Designing a minibinder against the PA-IL-like protein of Xenorhabdus

The target is the PA-IL-like protein from Xenorhabdus: MYDWSGTVPGKLAQGQPTGIVLQKGDVISIIATGWVKFVNDNRPNPWSAPQGVPPNPPSGGLVAKIGDKTYEIGNGVLHKTVPTDGELTLLFLDSNYKDNSGDFYVNVKIESRYSPLQEIK

The starting design is an 84-residue minibinder: MKKLRIKIKDNGVVVEVEAEYTDDEDDKKVTYKFTDEQVQKYLALLLNLLIKAKKEGYKVVIEIEAKYPDGKGKEQVIDIFISK

Modelled complex:
């Protein structure tokens, strides 16, 4: 699967699987919009954008899980090299998902797949 | 340098286009009533064009900011800068 367009619900503690299996060296671009509503006693506005909430991004924002590692995405990345193998899962980063609602709307583009020439030894 | 600004607001999506030598507020504004899914679809198409521009040697910078007008509203502003 080269492209993915879908939603990332703020209530999913395990994140939204994309079905895209990435390899180290793949090049991707991502753009995200939308809003997640969550409870934060220190903020009067309950909405969070993919960039997260001040002053502590990426908290309340969009992250990518690839393998066992987590990477900041925010509202997007352009022409970025994938640093490790694994399925791409997109996640609203929060500590308590119980009362969250809303969705990020995310587009993922795989610009190129890593496919190096094989050396003869 | 050319600038495209997209404001995603509760009451619609405003698209502003600014020529590289224009120094004021962009006087070409178009407002659309898009659903979130339509915005996502059009941003997917836009992303394809930006990737092509980058491959053709243009510098492409995307800046995105969340704003909270009047303390209770919500707005996303996407600024796209394209230059050689």
């Amino acid at each position: 699967m080269y492209d993915w367009s879908g939603t990332v619900p703020g209530k999913l503690a395990q994140g939204q699987p994309t079905g895209i299996v990435l390899q180290k060296g793949d090049v991707i671009s991502i753009i995200a919009t939308g809003w997640v509503k969550f409870v934060n006693d220190n903020r009067p506005n309950p909405w969070s954008a993919p960039q997260g909430v001040p002053p502590n991004p990426p908290s309340g924002g969009l992250v990518a899980k690839i393998g066992d590692k987590t990477y900041e995405i925010g509202n997007g990345v352009l022409h970025k090299t994938v640093p490790t193998d694994g399925e791409l899962t997109l996640l609203f980063l929060d500590s308590n998902y119980k009362d969250n609602s809303g969705d990020f709307y995310v587009n993922v583009k795989i610009e190129s797949r890593y496919s190096p020439l094989q050396e003869i030894k | 340098m050319k600038k495209l600004r997209i404001k995603i607001k509760d009451n619609g999506v405003v698209v502003e286009v600014e020529a590289e030598y224009t120094d004021d507020e962009d006087d070409k504004k178009v407002t659309y009533k898009f659903t979130d899914e339509q915005v996502q679809k059009y941003l997917a198409l836009l992303l394809n064009l930006l990737i092509k521009a980058k491959k053709e040697g243009y510098k492409v910078v995307i800046e995105i900011e969340a704003k909270y007008p009047d303390g209770k509203g919500k707005e996303q502003v996407i600024d796209i800068f394209i230059s050689k």

All structures and outcomes described here are computed predictions, and none has been verified by measurement.

The first variant combines the binder substitutions D36E and A66V. What they produce is weaker predicted binding. In helix 1, D36 rests against target Y105, whereas glutamate finds no steady partner. In strand 4, valine keeps alanine's contact with target W35 but loses the packing and backbone hydrogen bond to Q51. Binder Q40 also loses its hydrogen bonds. Either substitution could be responsible, and the starting design remains the parent, the best design so far.

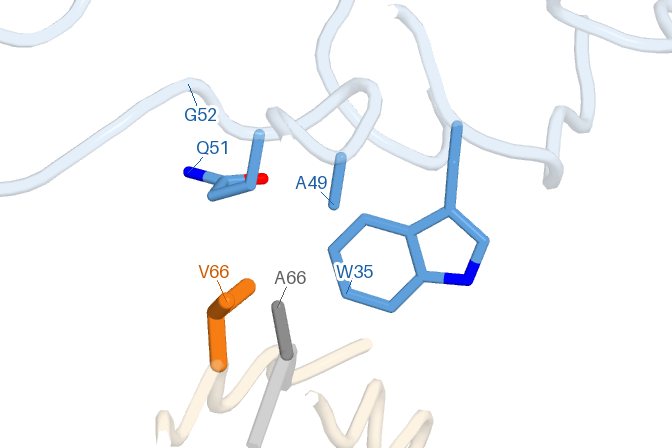
A66V is shown with the old side chain in gray, the new one in orange, and target W35, A49, Q51 and G52 in blue. In every panel, a dashed line is a polar contact in that particular model; a bond that most other predictions lack is treated as absent in the text.

The A44N variant is predicted to bind far less strongly. This helix position still touches target N107, and asparagine adds a hydrogen bond to K109. However, binder A66 and Y68 lose hydrogen bonds to target Q51 and W47, respectively. The local gain may come at the cost of shifting the whole binder.

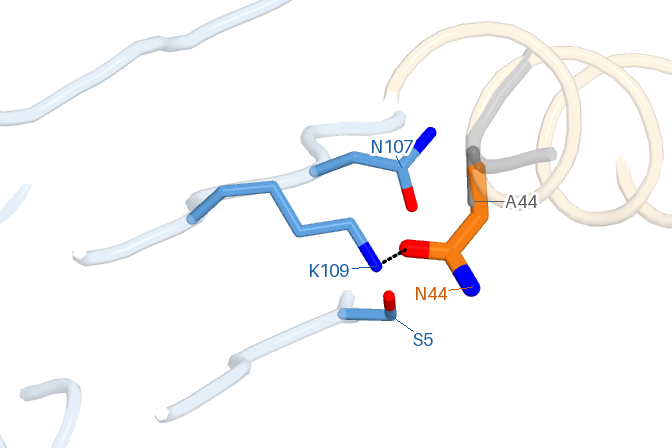
A44N is shown with target S5, N107 and K109.

Here A66V is examined together with K74P. Predicted binding is greatly diminished. In the parent, A66 touches target W35 and Q51, while loop residue K74 lies against target W35 and W47. The variant cannot be placed reliably on the target, so its new contacts are unknown.

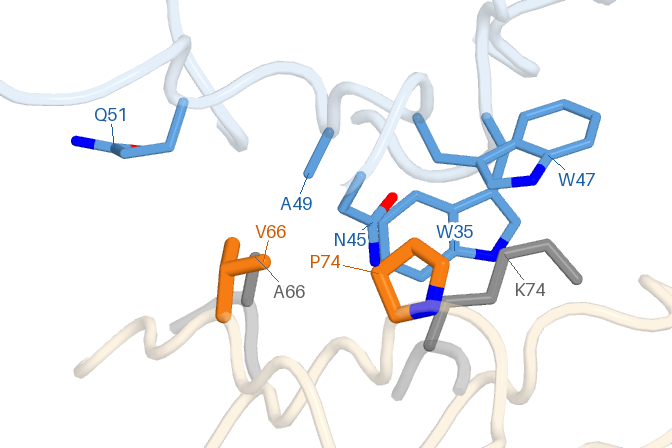
A66V and K74P are shown with target W35, N45, W47, A49 and Q51.

What K74P produces alone is far weaker predicted binding, again without a dependable placement. It is therefore sufficient for a large loss without A66V. Proline removes the long lysine chain that covers two target tryptophans and also restricts the loop backbone, and either effect could matter.

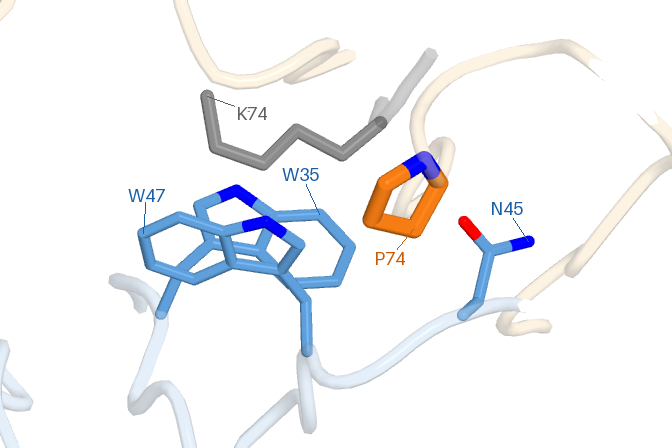
K74P is shown with target W35, N45 and W47.

The G73A variant is expected to bind much less strongly. In the same loop, the glycine backbone hydrogen-bonds to target N45, while alanine makes no lasting contact. Farther away, binder Q40 loses its bonds to target V106 and N107. Glycine allows backbone angles that other residues disfavor, and this loop may need them.

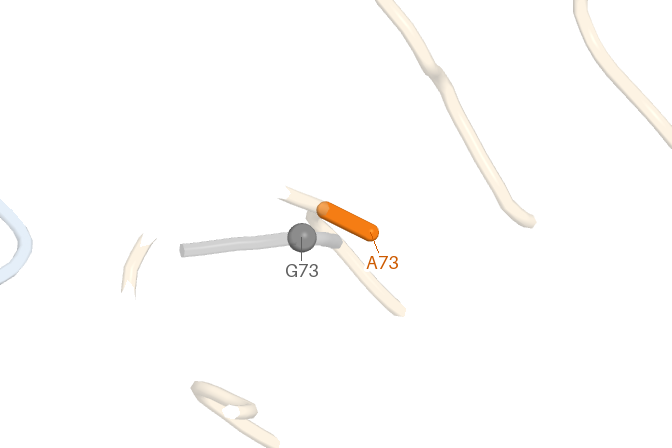
G73A is shown with no target residue near enough to draw.

Next Q40V is examined, and modelled binding is sharply diminished. From helix 1, glutamine reaches the backbone of target G6 and V106, and its own backbone bonds to N107. Valine loses these hydrogen bonds and keeps only the packing against target Y105. Its short, beta-branched side chain may both lack reach and suit the helix poorly.

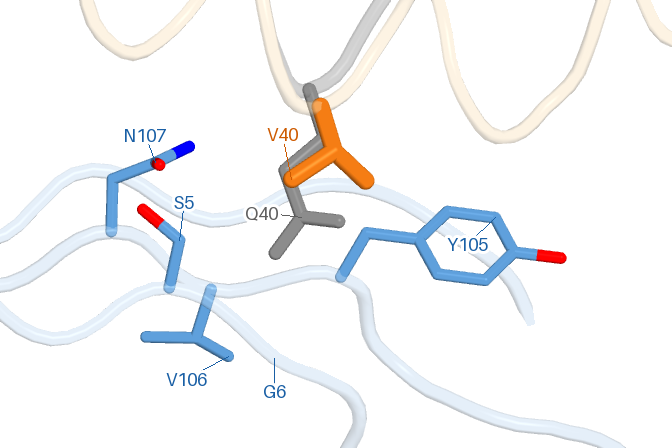
Q40V is shown with target S5, G6, Y105, V106 and N107.

What L47F produces is much weaker expected binding. The helix leucine sits against target S29 and K109, but with phenylalanine no trustworthy bound arrangement emerges. Both side chains are hydrophobic, which suggests that the larger, rigid ring does not fit against these target strands.

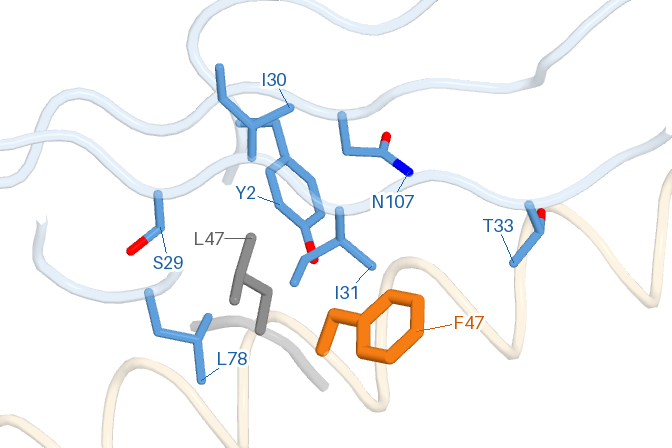
L47F is shown with target residues including S29, I30, I31 and N107.

The variant carrying I51W and Y68N is predicted to bind far less strongly. In the parent, helix residue I51 contacts target K109 and E111, while loop residue Y68 touches target W35 and N45 and hydrogen-bonds to R43 and the W47 backbone. The variant's placement is uncertain. Added bulk in the helix, a lost ring in the loop, or both could be the cause.

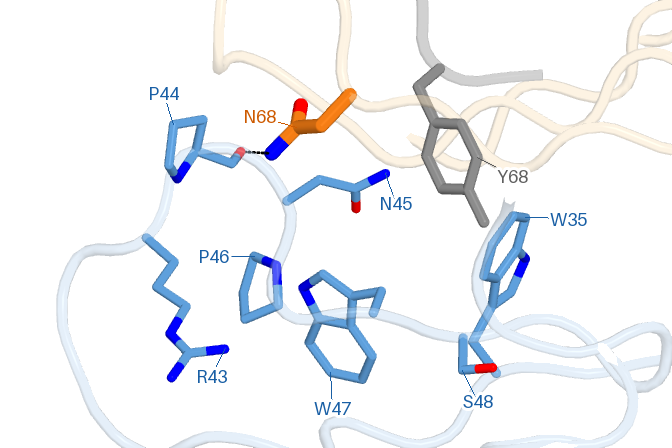
Y68N is shown with target residues including W35, R43, N45 and W47.

Here I64A and F81S are examined together. Predicted binding is enhanced. In strand 4, the smaller alanine exchanges target I31 for Q51 and keeps N75. Position 81, in strand 5, has no steady target contact before or after. Binder A66 loses its bond to target Q51, so that bond appears dispensable. The contacts do not clearly explain the gain, and neither substitution can be credited alone. Both are carried forward in the new parent.

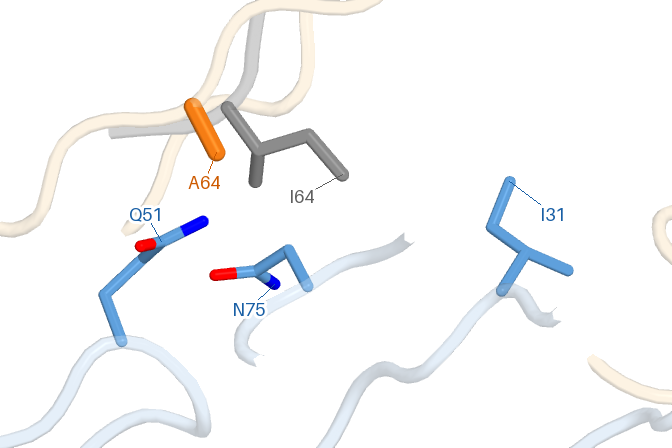
I64A is shown with target I31, Q51 and N75.

What G73P produces in this parent is weaker predicted binding. Like alanine, proline loses the backbone bond to target N45, and binder Y68 and G71 let go of N45 too. New hydrogen bonds from binder D10 to target T33 and G34 do not compensate. Both replacements thus point to a loop shape that depends on glycine.

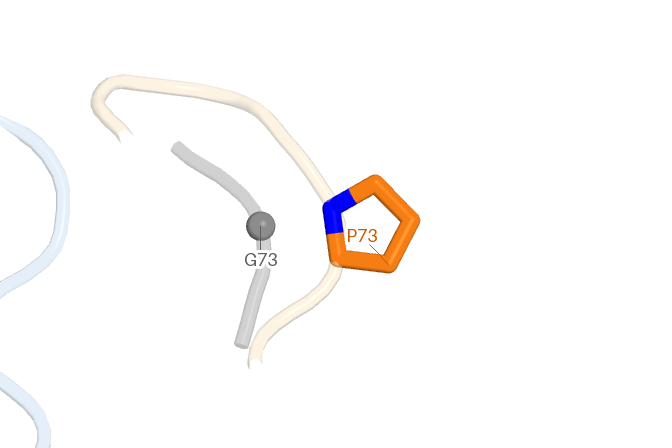
G73P is shown with no target residue within drawing distance.

The variant with D36A and V60D is expected to bind much less strongly. The parent's D36 touches target Y105, and V60, in strand 4, lies near target L78. No reliable complex is obtained for the variant. A carboxylate beside leucine could be costly, as could shortening residue 36, but the two effects cannot be separated.

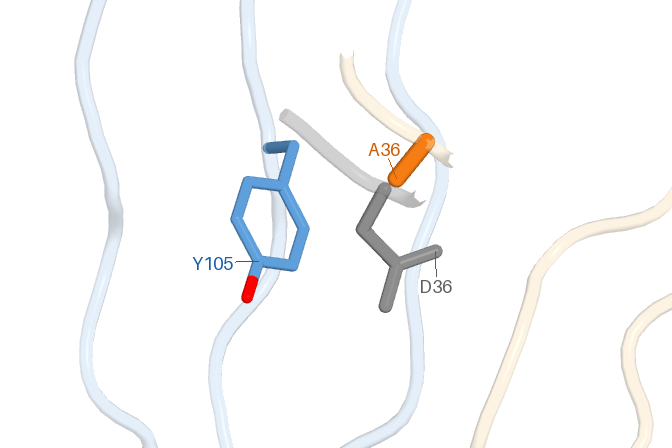
D36A is shown near target Y105, with the variant laid onto the parent's pose.

Now I62L is examined, and computed binding is enhanced. The strand 4 isoleucine only grazes target L78, whereas leucine settles against I31, G76 and L78. Binder L50 also gains contact with target L78, although binder K54 loses it. Leucine has the same size but branches farther from the backbone, which probably fits this patch better. This variant becomes the parent.

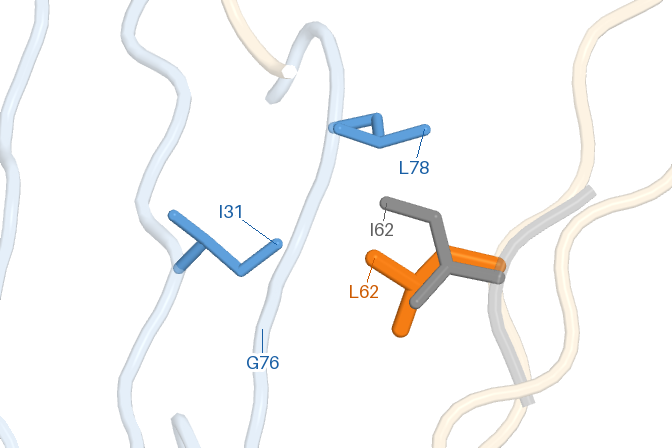
I62L is shown with target I31, G76 and L78.

What Q40L produces is essentially unaltered predicted binding. Leucine gives up glutamine's hydrogen bonds but lies against target G6 and Y105. Compare valine, which in the starting design reached only Y105. Length and helix compatibility may matter more here than hydrogen bonding itself. The parent keeps Q40.

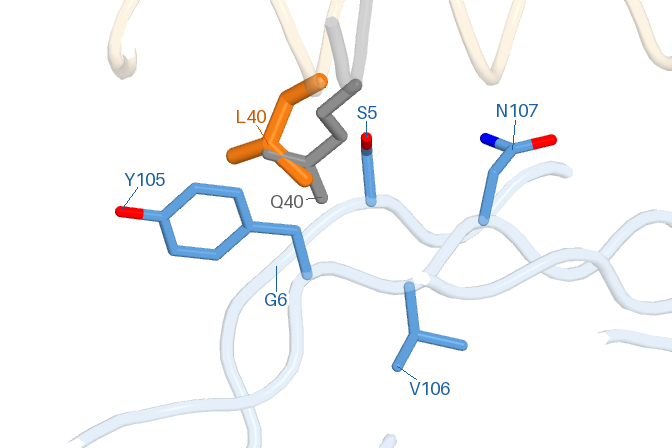
Q40L is shown with target S5, G6, Y105, V106 and N107.

The variant combining D10Y and Q76Y is predicted to bind far less strongly. Position 10, in strand 1, still touches target W35. In strand 5, Y76 retains target G34, W35 and A49 and adds T33, but loses glutamine's hydrogen bond to N75. Binder I8 and V39 lose contact with target T33. Two added rings may crowd this region, though neither is tested alone.

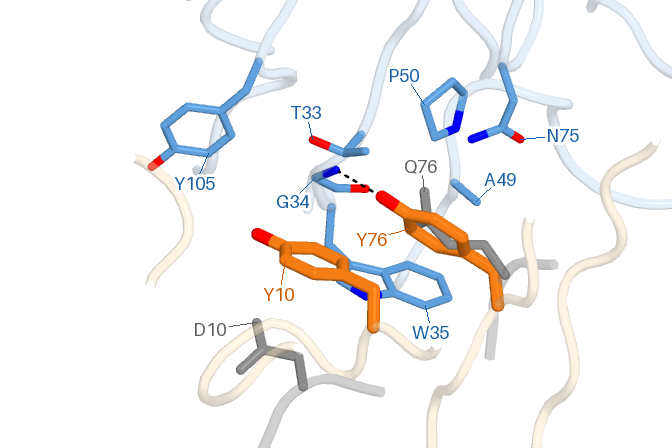
Q76Y and D10Y are shown with target residues including T33, G34, W35 and N75.

Here A66E is examined. Predicted binding is diminished. Alanine lightly brushes target A49, Q51 and G52, while glutamate brushes only A49, and binder D10 and D36 lose their contacts with target W35 and Y105. A longer, charged side chain with no partner probably suits this spot poorly.

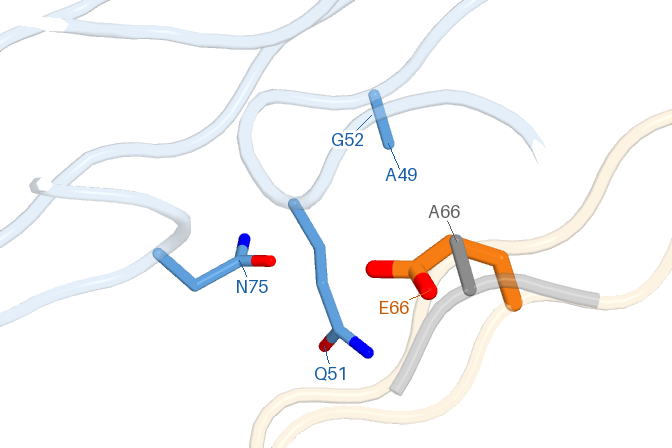
A66E is shown with target A49, Q51, G52 and N75.

The V60S variant is predicted to bind more strongly. Valine makes only glancing contact with target L78, and serine is similarly loose against L78 and H79, so local contacts explain little. Elsewhere, binder D10 and Q40 gain hydrogen bonds to target W35 and S5, while packing on T33 is lost, suggesting that the binder reseats. V60S is kept.

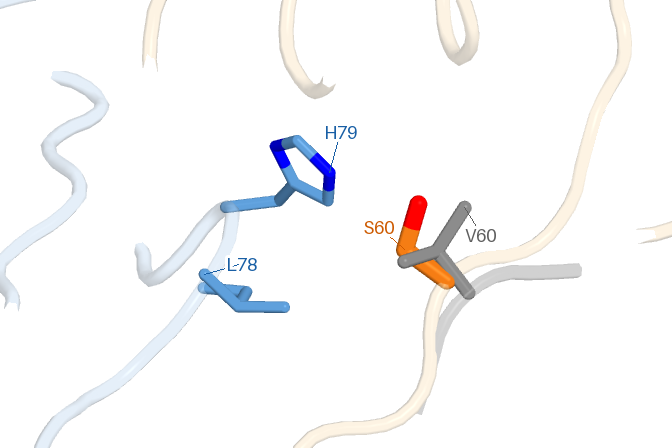
V60S is shown with target L78 and H79.

The best design overall carries V60S, I62L, I64A and F81S, has a confidently modelled interface, and is predicted to bind far more strongly than the start: MKKLRIKIKDNGVVVEVEAEYTDDEDDKKVTYKFTDEQVQKYLALLLNLLIKAKKEGYKSVLEAEAKYPDGKGKEQVIDISISK

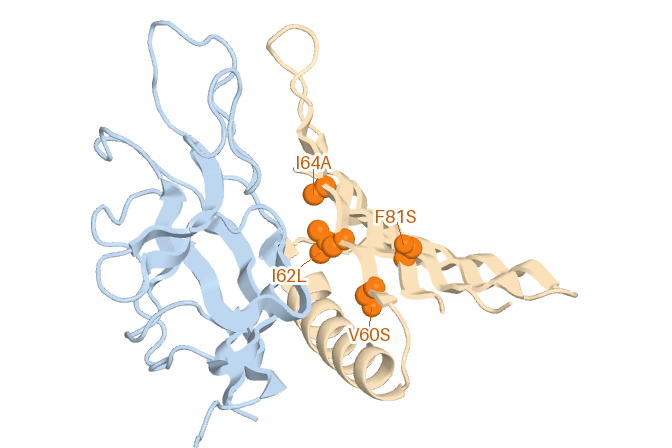
The final complex is shown with the target in pale blue, the binder in pale orange, and side chains that differ from the start as orange spheres.

The predictions favor a binder that covers both the target's strands and its tryptophan-bearing loops. On the binder helix, position 40 takes glutamine or leucine, long enough to reach target G6 as well as Y105. Binder L47 supplies aliphatic packing against target S29, I31, N107 and K109, while binder N48 hydrogen-bonds to target K109 and binder K54 forms a salt bridge with target E111. Along strand 4, the predictions favor leucine at 62 against target G76 and L78, with small, uncharged residues at 60, 64 and 66, although A64 is only assessed alongside S81.

At the target's loops, they favor glycine at binder position 73 for its backbone bond to N45. The best design also keeps the ring of Y68 and the long chain of K74 against target W35 and W47, and the amide of Q76 bonded to target G34 and N75. The predictions argue against proline at binder positions 73 or 74, valine at 40, larger side chains such as those tried at 44, 47 and 66, and paired tyrosines at 10 and 76.